The target is a DUF3850 domain-containing protein. Its site is a set of strands and adjoining loops, rich in charged side chains, and the binder is an antibody Fv.

Target sequence: MKVFTTSGLYEIREHRVKIFPSYFEAQVTNSKNFEIRKNDRNYQVGDLLILEEYDPTTENYTGREVHCLITYMTAFKQKPGYVVLGTRKLGTA

Starting binder: VH: QVQLVQSGAEVKKPGSSVKVSCKASGGTFTSAYIHWVRQAPGQGLEWIGRIDTDDGLANYNQKFKGRATITADKSTSTAYMELSSLRSEDTAVYYCARKEHNTAIGFQYWGQGTLVTVSS VL: QIQLTQSPSSLSASVGDRVTITCSASSSVIYIYWYQQKPGKAPKAWIYYTSFLVSGVPSRFSGSGSGTDYTLTISSLQPEDFATYYCQQSFSGQETFGGGTKVEIK

The two are predicted to dock like this:
Amino acid sequence: MKVFTTSGLYEIREHRVKIFPSYFEAQVTNSKNFEIRKNDRNYQVGDLLILEEYDPTTENYTGREVHCLITYMTAFKQKPGYVVLGTRKLGTA
Amino acid sequence: QVQLVQSGAEVKKPGSSVKVSCKASGGTFTSAYIHWVRQAPGQGLEWIGRIDTDDGLANYNQKFKGRATITADKSTSTAYMELSSLRSEDTAVYYCARKEHNTAIGFQYWGQGTLVTVSS
Amino acid sequence: QIQLTQSPSSLSASVGDRVTITCSASSSVIYIYWYQQKPGKAPKAWIYYTSFLVSGVPSRFSGSGSGTDYTLTISSLQPEDFATYYCQQSFSGQETFGGGTKVEIK
């Protein structure tokens, strides 16, 4: 498992992915603590997942993002190539 | 080993367009972003835009919106940047740079640069 | 869009000097990157996530900062360190470079 310390991340893997505004808001409010994604990024538990808010109606990023740790992962009963990623928002000092 | 090889230098007239290619080898083409960064003579680095080589979606610096078009061809492992309505201030070295989807290191692999000169 | 302002734009220094370069963001960011560029060459990734050295970067380099204010420090300048250094940030699908700091021989 990759570990975040006061000197920073060791052996960090990072994934920046688009997220639409309603799902972004659910992550910000902690109503949602998971992501269902095609595993084209080779996600692993311990990776940093950065959710970049993207508005498809303006075809642009809104300027908000949230940083998550991937805490759990399963492909159980998912369509081939898809995974459920458990996420924990990083925000405590 | 990942390598990015860019097309050769170009001389263009104002008002025309240029299309620079960036051929990737030594990695998985679809597991990365290809970014385009330019540098005018004696000046700093300026980001133009990027393309996600997996889904083909591009994103641009607001300054270049409407003039820059970034594309990728999976079958040839080649990314392209086209800049239209050229002006003399577009004279620069144009770099492509690769960022792996899952890296923290930023732009680790760079092409050799392509000099584009815009003059009448 | 977040803008990065580097200071100074250039400096002259001697071998053995301690050199500090600053990068100020127009709004708070979480981390920044640093690149080294020598004349006629593409930039090289140098420091990532504010303070981590890319493999092969000498330990005399360090990075620090938070919020809007970040620094790159060279504890004892060497001949191979004369170059231009750029800070960079990634935020919400936009990439921004600082204007660069040229480190020259005094």
């Amino acid at each position: 498992m990759k570990v975040f310390t006061t000197s920073g991340l060791y052996e960090i893997r990072e994934h920046r992915v688009k997220i639409f505004p309603s799902y972004f808001e659910a992550q910000v409010t902690n109503s949602k603590n998971f992501e269902i994604r095609k595993n084209d990024r080779n996600y692993q538990v311990g990776d940093l997942l950065i959710l970049e808010e993207y508005d498809p109606t303006t075809e642009n990023y809104t300027g908000r993002e949230v940083h998550c740790l991937i805490t759990y992962m399963t492909a159980f009963k998912q369509k081939p190539g898809y995974v459920v990623l458990g996420t924990r928002k990083l925000g405590t000092a | 080993q990942v390598q990015l090889v860019q097309s050769g230098a170009e001389v263009k007239k104002p008002g025309s367009s240029v299309k620079v290619s960036c051929k990737a080898s030594g990695g998985t083409f679809t597991s990365a972003y290809i970014h385009w960064v330019r540098q005018a003579p004696g000046q700093g680095l300026e980001w133009i835009g990027r393309i996600d080589t997996d889904d083909g979606l591009a994103n641009y610096n607001q300054k270049f919106k409407g003039r820059a078009t970034i594309t990728a061809d999976k079958s040839t492992s080649t990314a392209y940047m086209e800049l239209s309505s050229l002006r003399s201030e577009d004279t620069a070295v144009y770099y492509c740079a690769r960022k792996e989807h899952n890296t923290a290191i930023g732009f680790q692999y760079w092409g050799q640069g392509t000099l584009v000169t815009v003059s009448s | 869009q977040i803008q990065l302002t580097q200071s100074p734009s250039s400096l002259s220094a001697s071998v053995g000097d301690r050199v500090t370069i600053t990068c100020s963001a127009s709004s708070s960011v979480i981390y920044i990157y640093w690149y080294q560029q020598k004349p006629g060459k593409a930039p090289k990734a140098w420091i990532y996530y504010t303070s981590f050295l890319v493999s092969g970067v000498p330990s005399r380099f360090s990075g620090s900062g938070s919020g809007t204010d970040y620094t790159l420090t060279i504890s004892s300048l060497q001949p191979e360190d004369f170059a231009t250094y750029y800070c960079q940030q990634s935020f919400s699908g936009q990439e921004t470079f600082g204007g660069g700091t040229k480190v020259e021989i005094k």

The site centres on the stretch from E11 to K18, with R41, Y61, E65, H67 and the end of the chain at A93 also taking part. Target residues have no prefix, while H: and L: mark the binder's heavy and light chains, each numbered sequentially. Every structure and outcome here is a model's prediction, not a laboratory measurement. Each mutant is built on and compared with the incumbent, the best design so far.

H:K99E reverses the charge of a CDR-H3 lysine that forms a salt bridge with E14 and lies near R16. With it in place, the binder is predicted to underperform the incumbent. The glutamate cannot be placed reliably, but an acid facing E14 would probably turn attraction into repulsion.

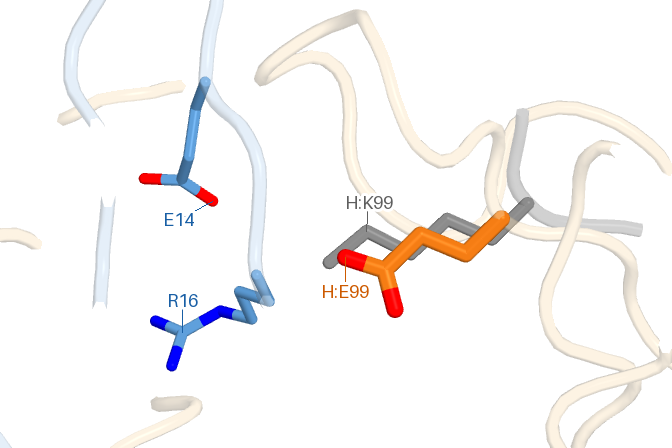
H:K99E beside E14 and R16, with the old side chain gray, the new one orange and target residues blue. Only one of the repeated predictions is pictured each time, with dashes for its possible hydrogen bonds; a bond that most other predictions lack is treated as absent in the text.

L:S92N changes a CDR-L3 serine whose backbone hydrogen-bonds to E65. In a word, the prediction is better, and this mutant becomes the incumbent. Asparagine makes the same backbone bond, so the contacts do not explain the gain.

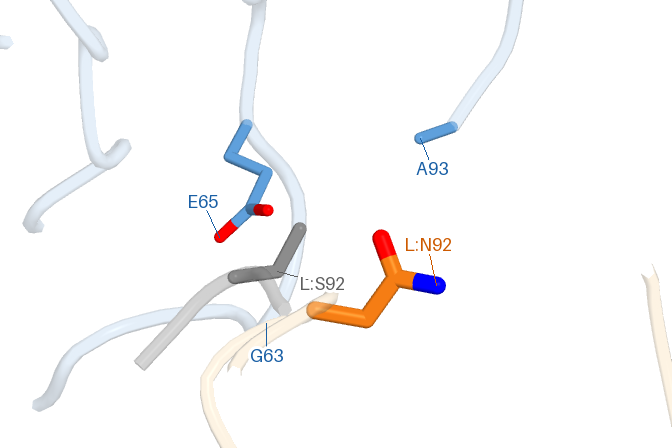
L:S92N near G63, E65 and A93, with the old binder laid onto the new pose.

H:N59S shortens a CDR-H2 residue that rests against Y61. The predicted effect is that binding gets weaker. Serine hardly reaches the ring, and the H:D52 salt bridge to R41 disappears amid other shifts. The longer asparagine may help hold this loop in position.

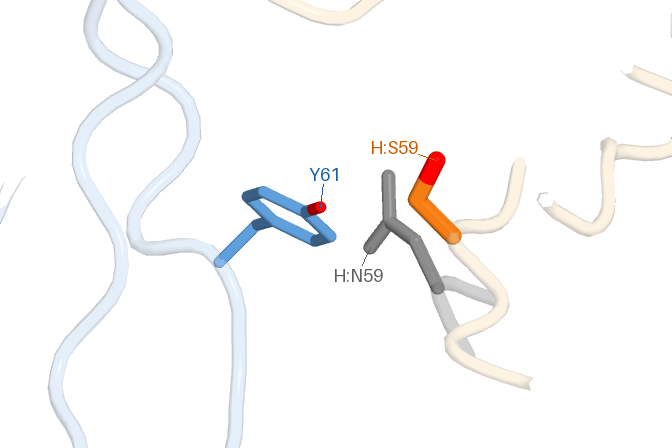
H:N59S beside Y61.

L:G93D puts an acid in place of a CDR-L3 glycine that only grazes G63 and E65. Modelled binding strength seems far lower than for the incumbent. No dependable placement emerges for the aspartate. It may be repelled by E65, or the loop may need glycine's small size and flexibility.

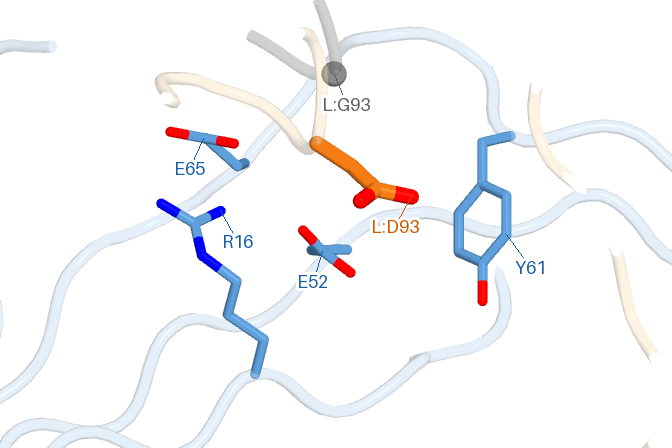
L:G93D laid onto the earlier design's pose, near R16, E52, Y61 and E65.

L:I30F replaces a CDR-L1 isoleucine lying against H67 and T92. If it is made, the binder is expected to bind far better, so it is carried forward. Phenylalanine keeps both contacts and reaches A93, while H:I105 gains contact with E11. A broad, flat ring probably covers this patch more fully than a branched chain.

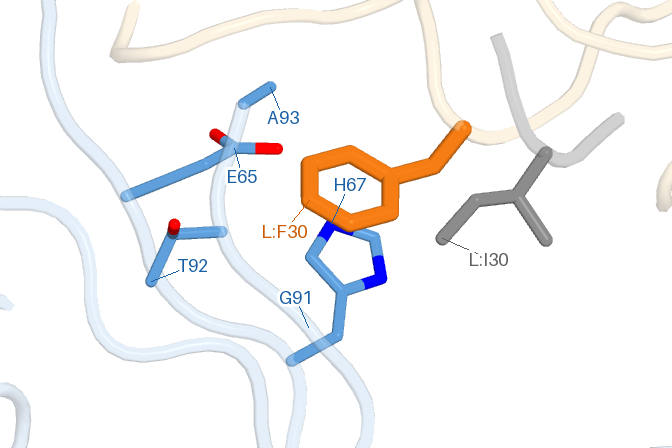
L:I30F with E65, H67, G91, T92 and A93.

H:D52N removes the charge from the CDR-H2 aspartate paired with R41. The computed call: far worse. Asparagine is nearly the same shape yet scarcely meets R41, which suggests that the charge is what matters. H:T103 and H:A104 also lose contacts with E14.

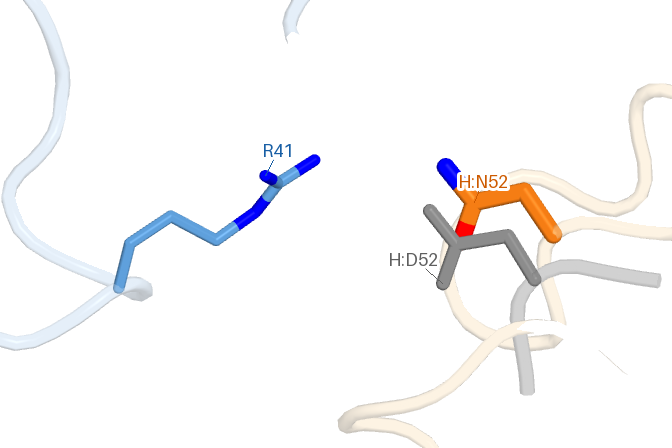
H:D52N beside R41.

H:H101N + L:N92S alters a CDR-H3 histidine packed against R41 and an asparagine that, in the incumbent's model, hydrogen-bonds to the backbone of E53 and T62 through R64. With both in place, the binder is predicted to underperform the incumbent by a wide margin. H:N101 leaves R41 and only brushes E14, and L:S92 has just a faint contact with E65. Either loss could be responsible.

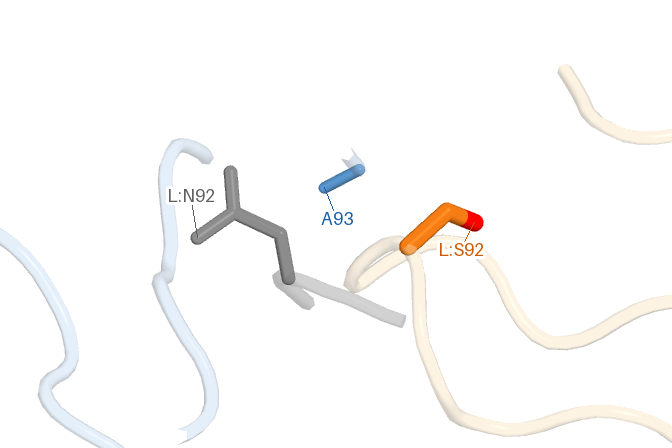
L:N92S near A93, with the old binder laid onto the new pose.

H:Y33F + L:F91Q changes a CDR-H1 tyrosine that hydrogen-bonds to R41 and the R16 backbone, and a CDR-L3 phenylalanine resting on E65. Summed up in a word, the prediction is better, and both mutations join the incumbent. H:F33 packs against R16, H:H101 gains a hydrogen bond to R41, and L:Q91 makes only glancing contacts. The histidine may compensate for the missing hydroxyl, but neither mutation can be credited alone.

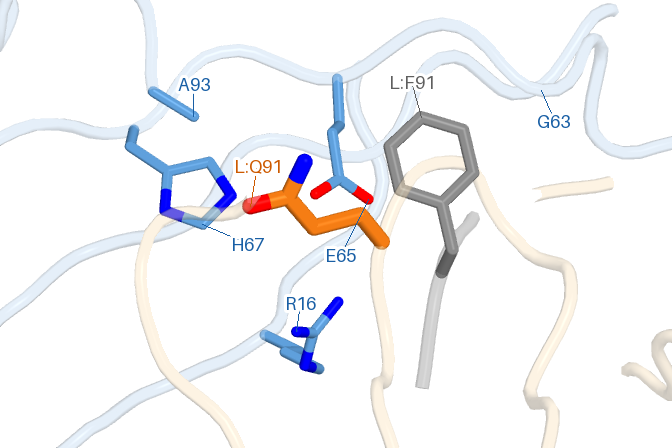
L:F91Q with R16, G63, E65, H67 and A93.

H:L57Y enlarges a CDR-H2 leucine that sits against K18 and Y54. The likely effect, as modelled, is weaker binding. Tyrosine touches the same two residues, so the contacts offer no clear cause.

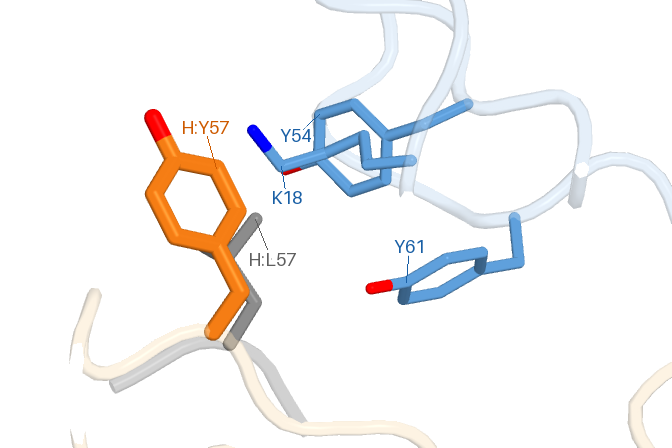
H:L57Y with K18, Y54 and Y61.

H:A104E replaces a CDR-H3 alanine that nestles against I12 and E14 and shares a backbone hydrogen bond with I12. Predicted binding strength is far below the incumbent's. Glutamate forms a salt bridge with R13, but gives up the alanine's contacts and presses against the acidic E11, which loses its bond to H:T103. The new ion pair apparently cannot repay the loss of a close backbone fit.

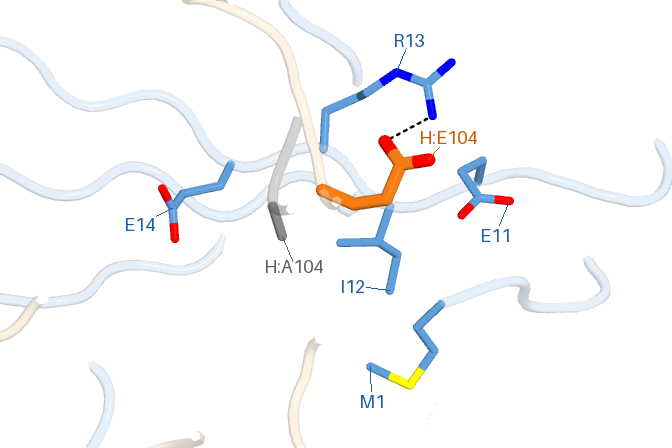
H:A104E with M1, E11, I12, R13 and E14.

L:S28D changes a CDR-L1 serine that touches A93 and hydrogen-bonds to its backbone. With this mutation, the binder is expected to bind about equally well, and the incumbent stays. Aspartate keeps the packing without the hydrogen bond, suggesting that this bond contributes little.

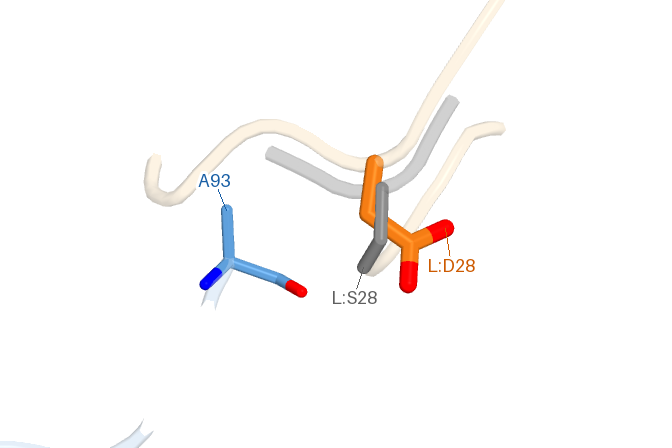
L:S28D beside A93.

L:F30M + L:Q91I replaces the ring covering H67, G91, T92 and A93, along with a glutamine that skims E65, H67 and A93. The computed call: worse. Methionine retains only H67, isoleucine remains marginal, and L:S28 loses its bond to A93. Reduced coverage of the target's tail is a plausible cause, though the two mutations are not separated.

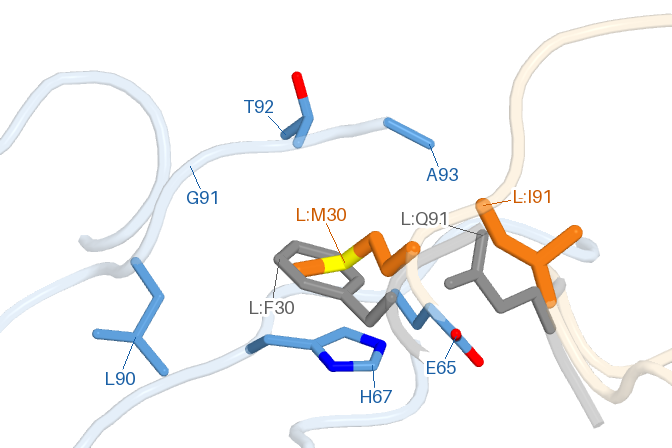
L:F30M + L:Q91I with E65, H67 and L90 through A93.

L:F30Y adds a hydroxyl to that same ring over H67 and G91 through A93. With it in place, the binder roughly matches the incumbent in the prediction, and phenylalanine stays. Tyrosine preserves the packing and adds a hydrogen bond to the G91 backbone. The ring seems to do the work, with the new bond perhaps only offsetting the hydroxyl's lost contact with water.

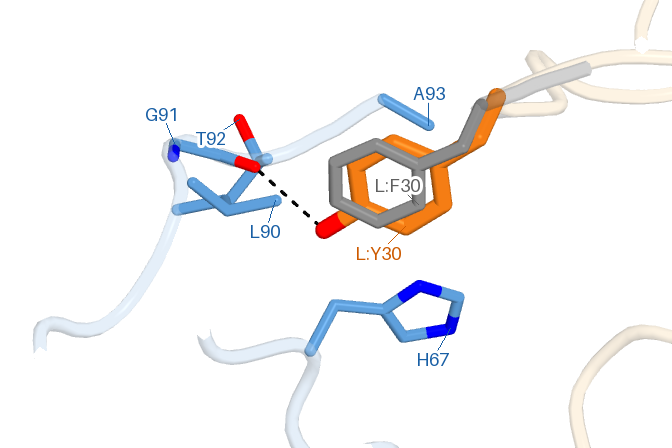
L:F30Y with H67 and L90 through A93.

H:L57I + L:F30Y combines that ring substitution over H67 and the tail with an isomer of the leucine touching K18 and Y54. In a word, the prediction is neutral, and neither is kept. Isoleucine holds both contacts and adds Y61, while tyrosine again bonds to G91. Since L:F30Y alone is neutral, isoleucine appears to be an acceptable substitute.

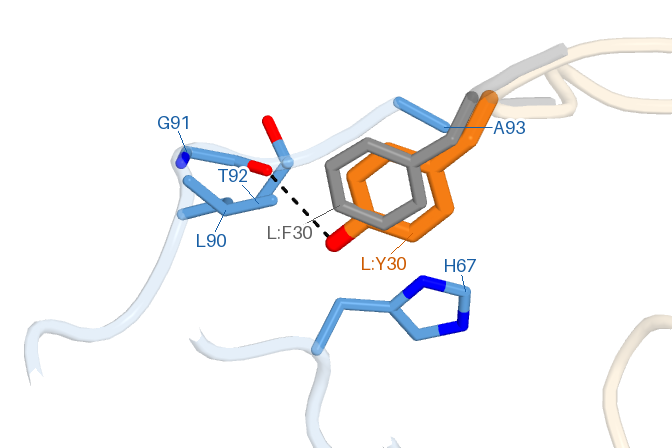
L:F30Y in the double mutant, with H67 and L90 through A93.

H:F33L + L:N92S replaces the ring lying on R16 and the asparagine whose backbone bonds to E65. The expected effect is that binding gets much weaker. Leucine makes no lasting contact, and the H:D55 salt bridge to K18 is lost, although serine hydrogen-bonds to G63, R64 and E65. Losing the ring against R16 may matter, but serine has already ranked below asparagine here, so both mutations could contribute.

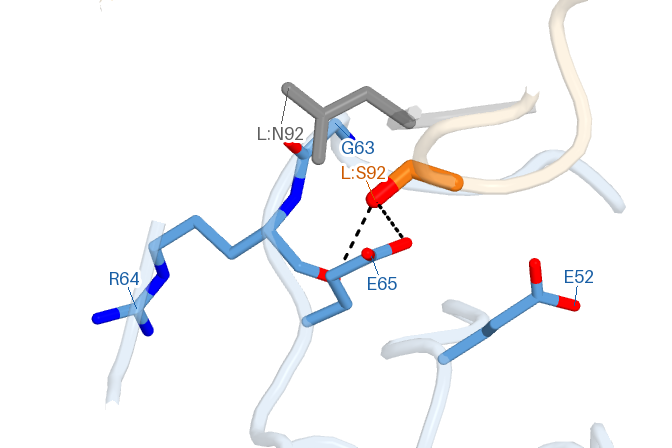
L:N92S near E52, G63, R64 and E65, with the old binder laid onto the new pose.

H:A58Y enlarges a CDR-H2 alanine that is only just in reach of Y61. Computed binding strength seems level with the incumbent's, and alanine stays. Tyrosine engages Y61 no more closely, so its bulk probably lies outside the interface. The H:D55 salt bridge to K18 disappears without evident cost.

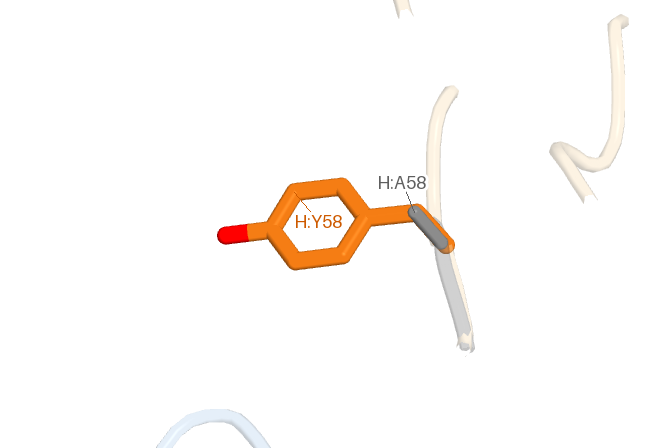
H:A58Y, with no target residue close enough to be drawn.

The best design of the series is H:Y33F + L:I30F + L:F91Q + L:S92N. It is predicted to bind far better than the start, and its interface is modelled with confidence.

Final binder: VH: QVQLVQSGAEVKKPGSSVKVSCKASGGTFTSAFIHWVRQAPGQGLEWIGRIDTDDGLANYNQKFKGRATITADKSTSTAYMELSSLRSEDTAVYYCARKEHNTAIGFQYWGQGTLVTVSS VL: QIQLTQSPSSLSASVGDRVTITCSASSSVFYIYWYQQKPGKAPKAWIYYTSFLVSGVPSRFSGSGSGTDYTLTISSLQPEDFATYYCQQSQNGQETFGGGTKVEIK

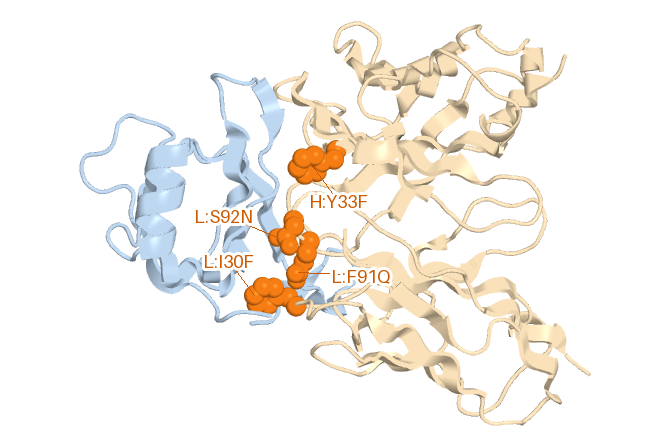
The whole final complex, with the target pale blue, the binder pale orange and side chains that differ from the start as orange spheres.

Against this target, the predictions favor matched charges at two positions: an acid at H:52 for R41 and a base at H:99 for E14. They also favor a small residue at H:104, where CDR-H3 pairs its backbone with the target's. An aromatic ring at L:30, either phenylalanine or tyrosine, covers H67 and the tail. A ring at H:33 against R16 also looks useful, although that evidence comes only from double mutants.

Around this core, the predictions prefer asparagine to serine at H:59 and L:92, leucine or isoleucine to tyrosine at H:57, and glycine to aspartate at L:93. L:28 and H:58 tolerate the substitutions tried. The changes to avoid are neutralizing H:D52 and placing acids at H:99, H:104 or L:93, all near target glutamates. An added hydrogen bond or salt bridge does not by itself improve predicted binding, particularly when it displaces close packing.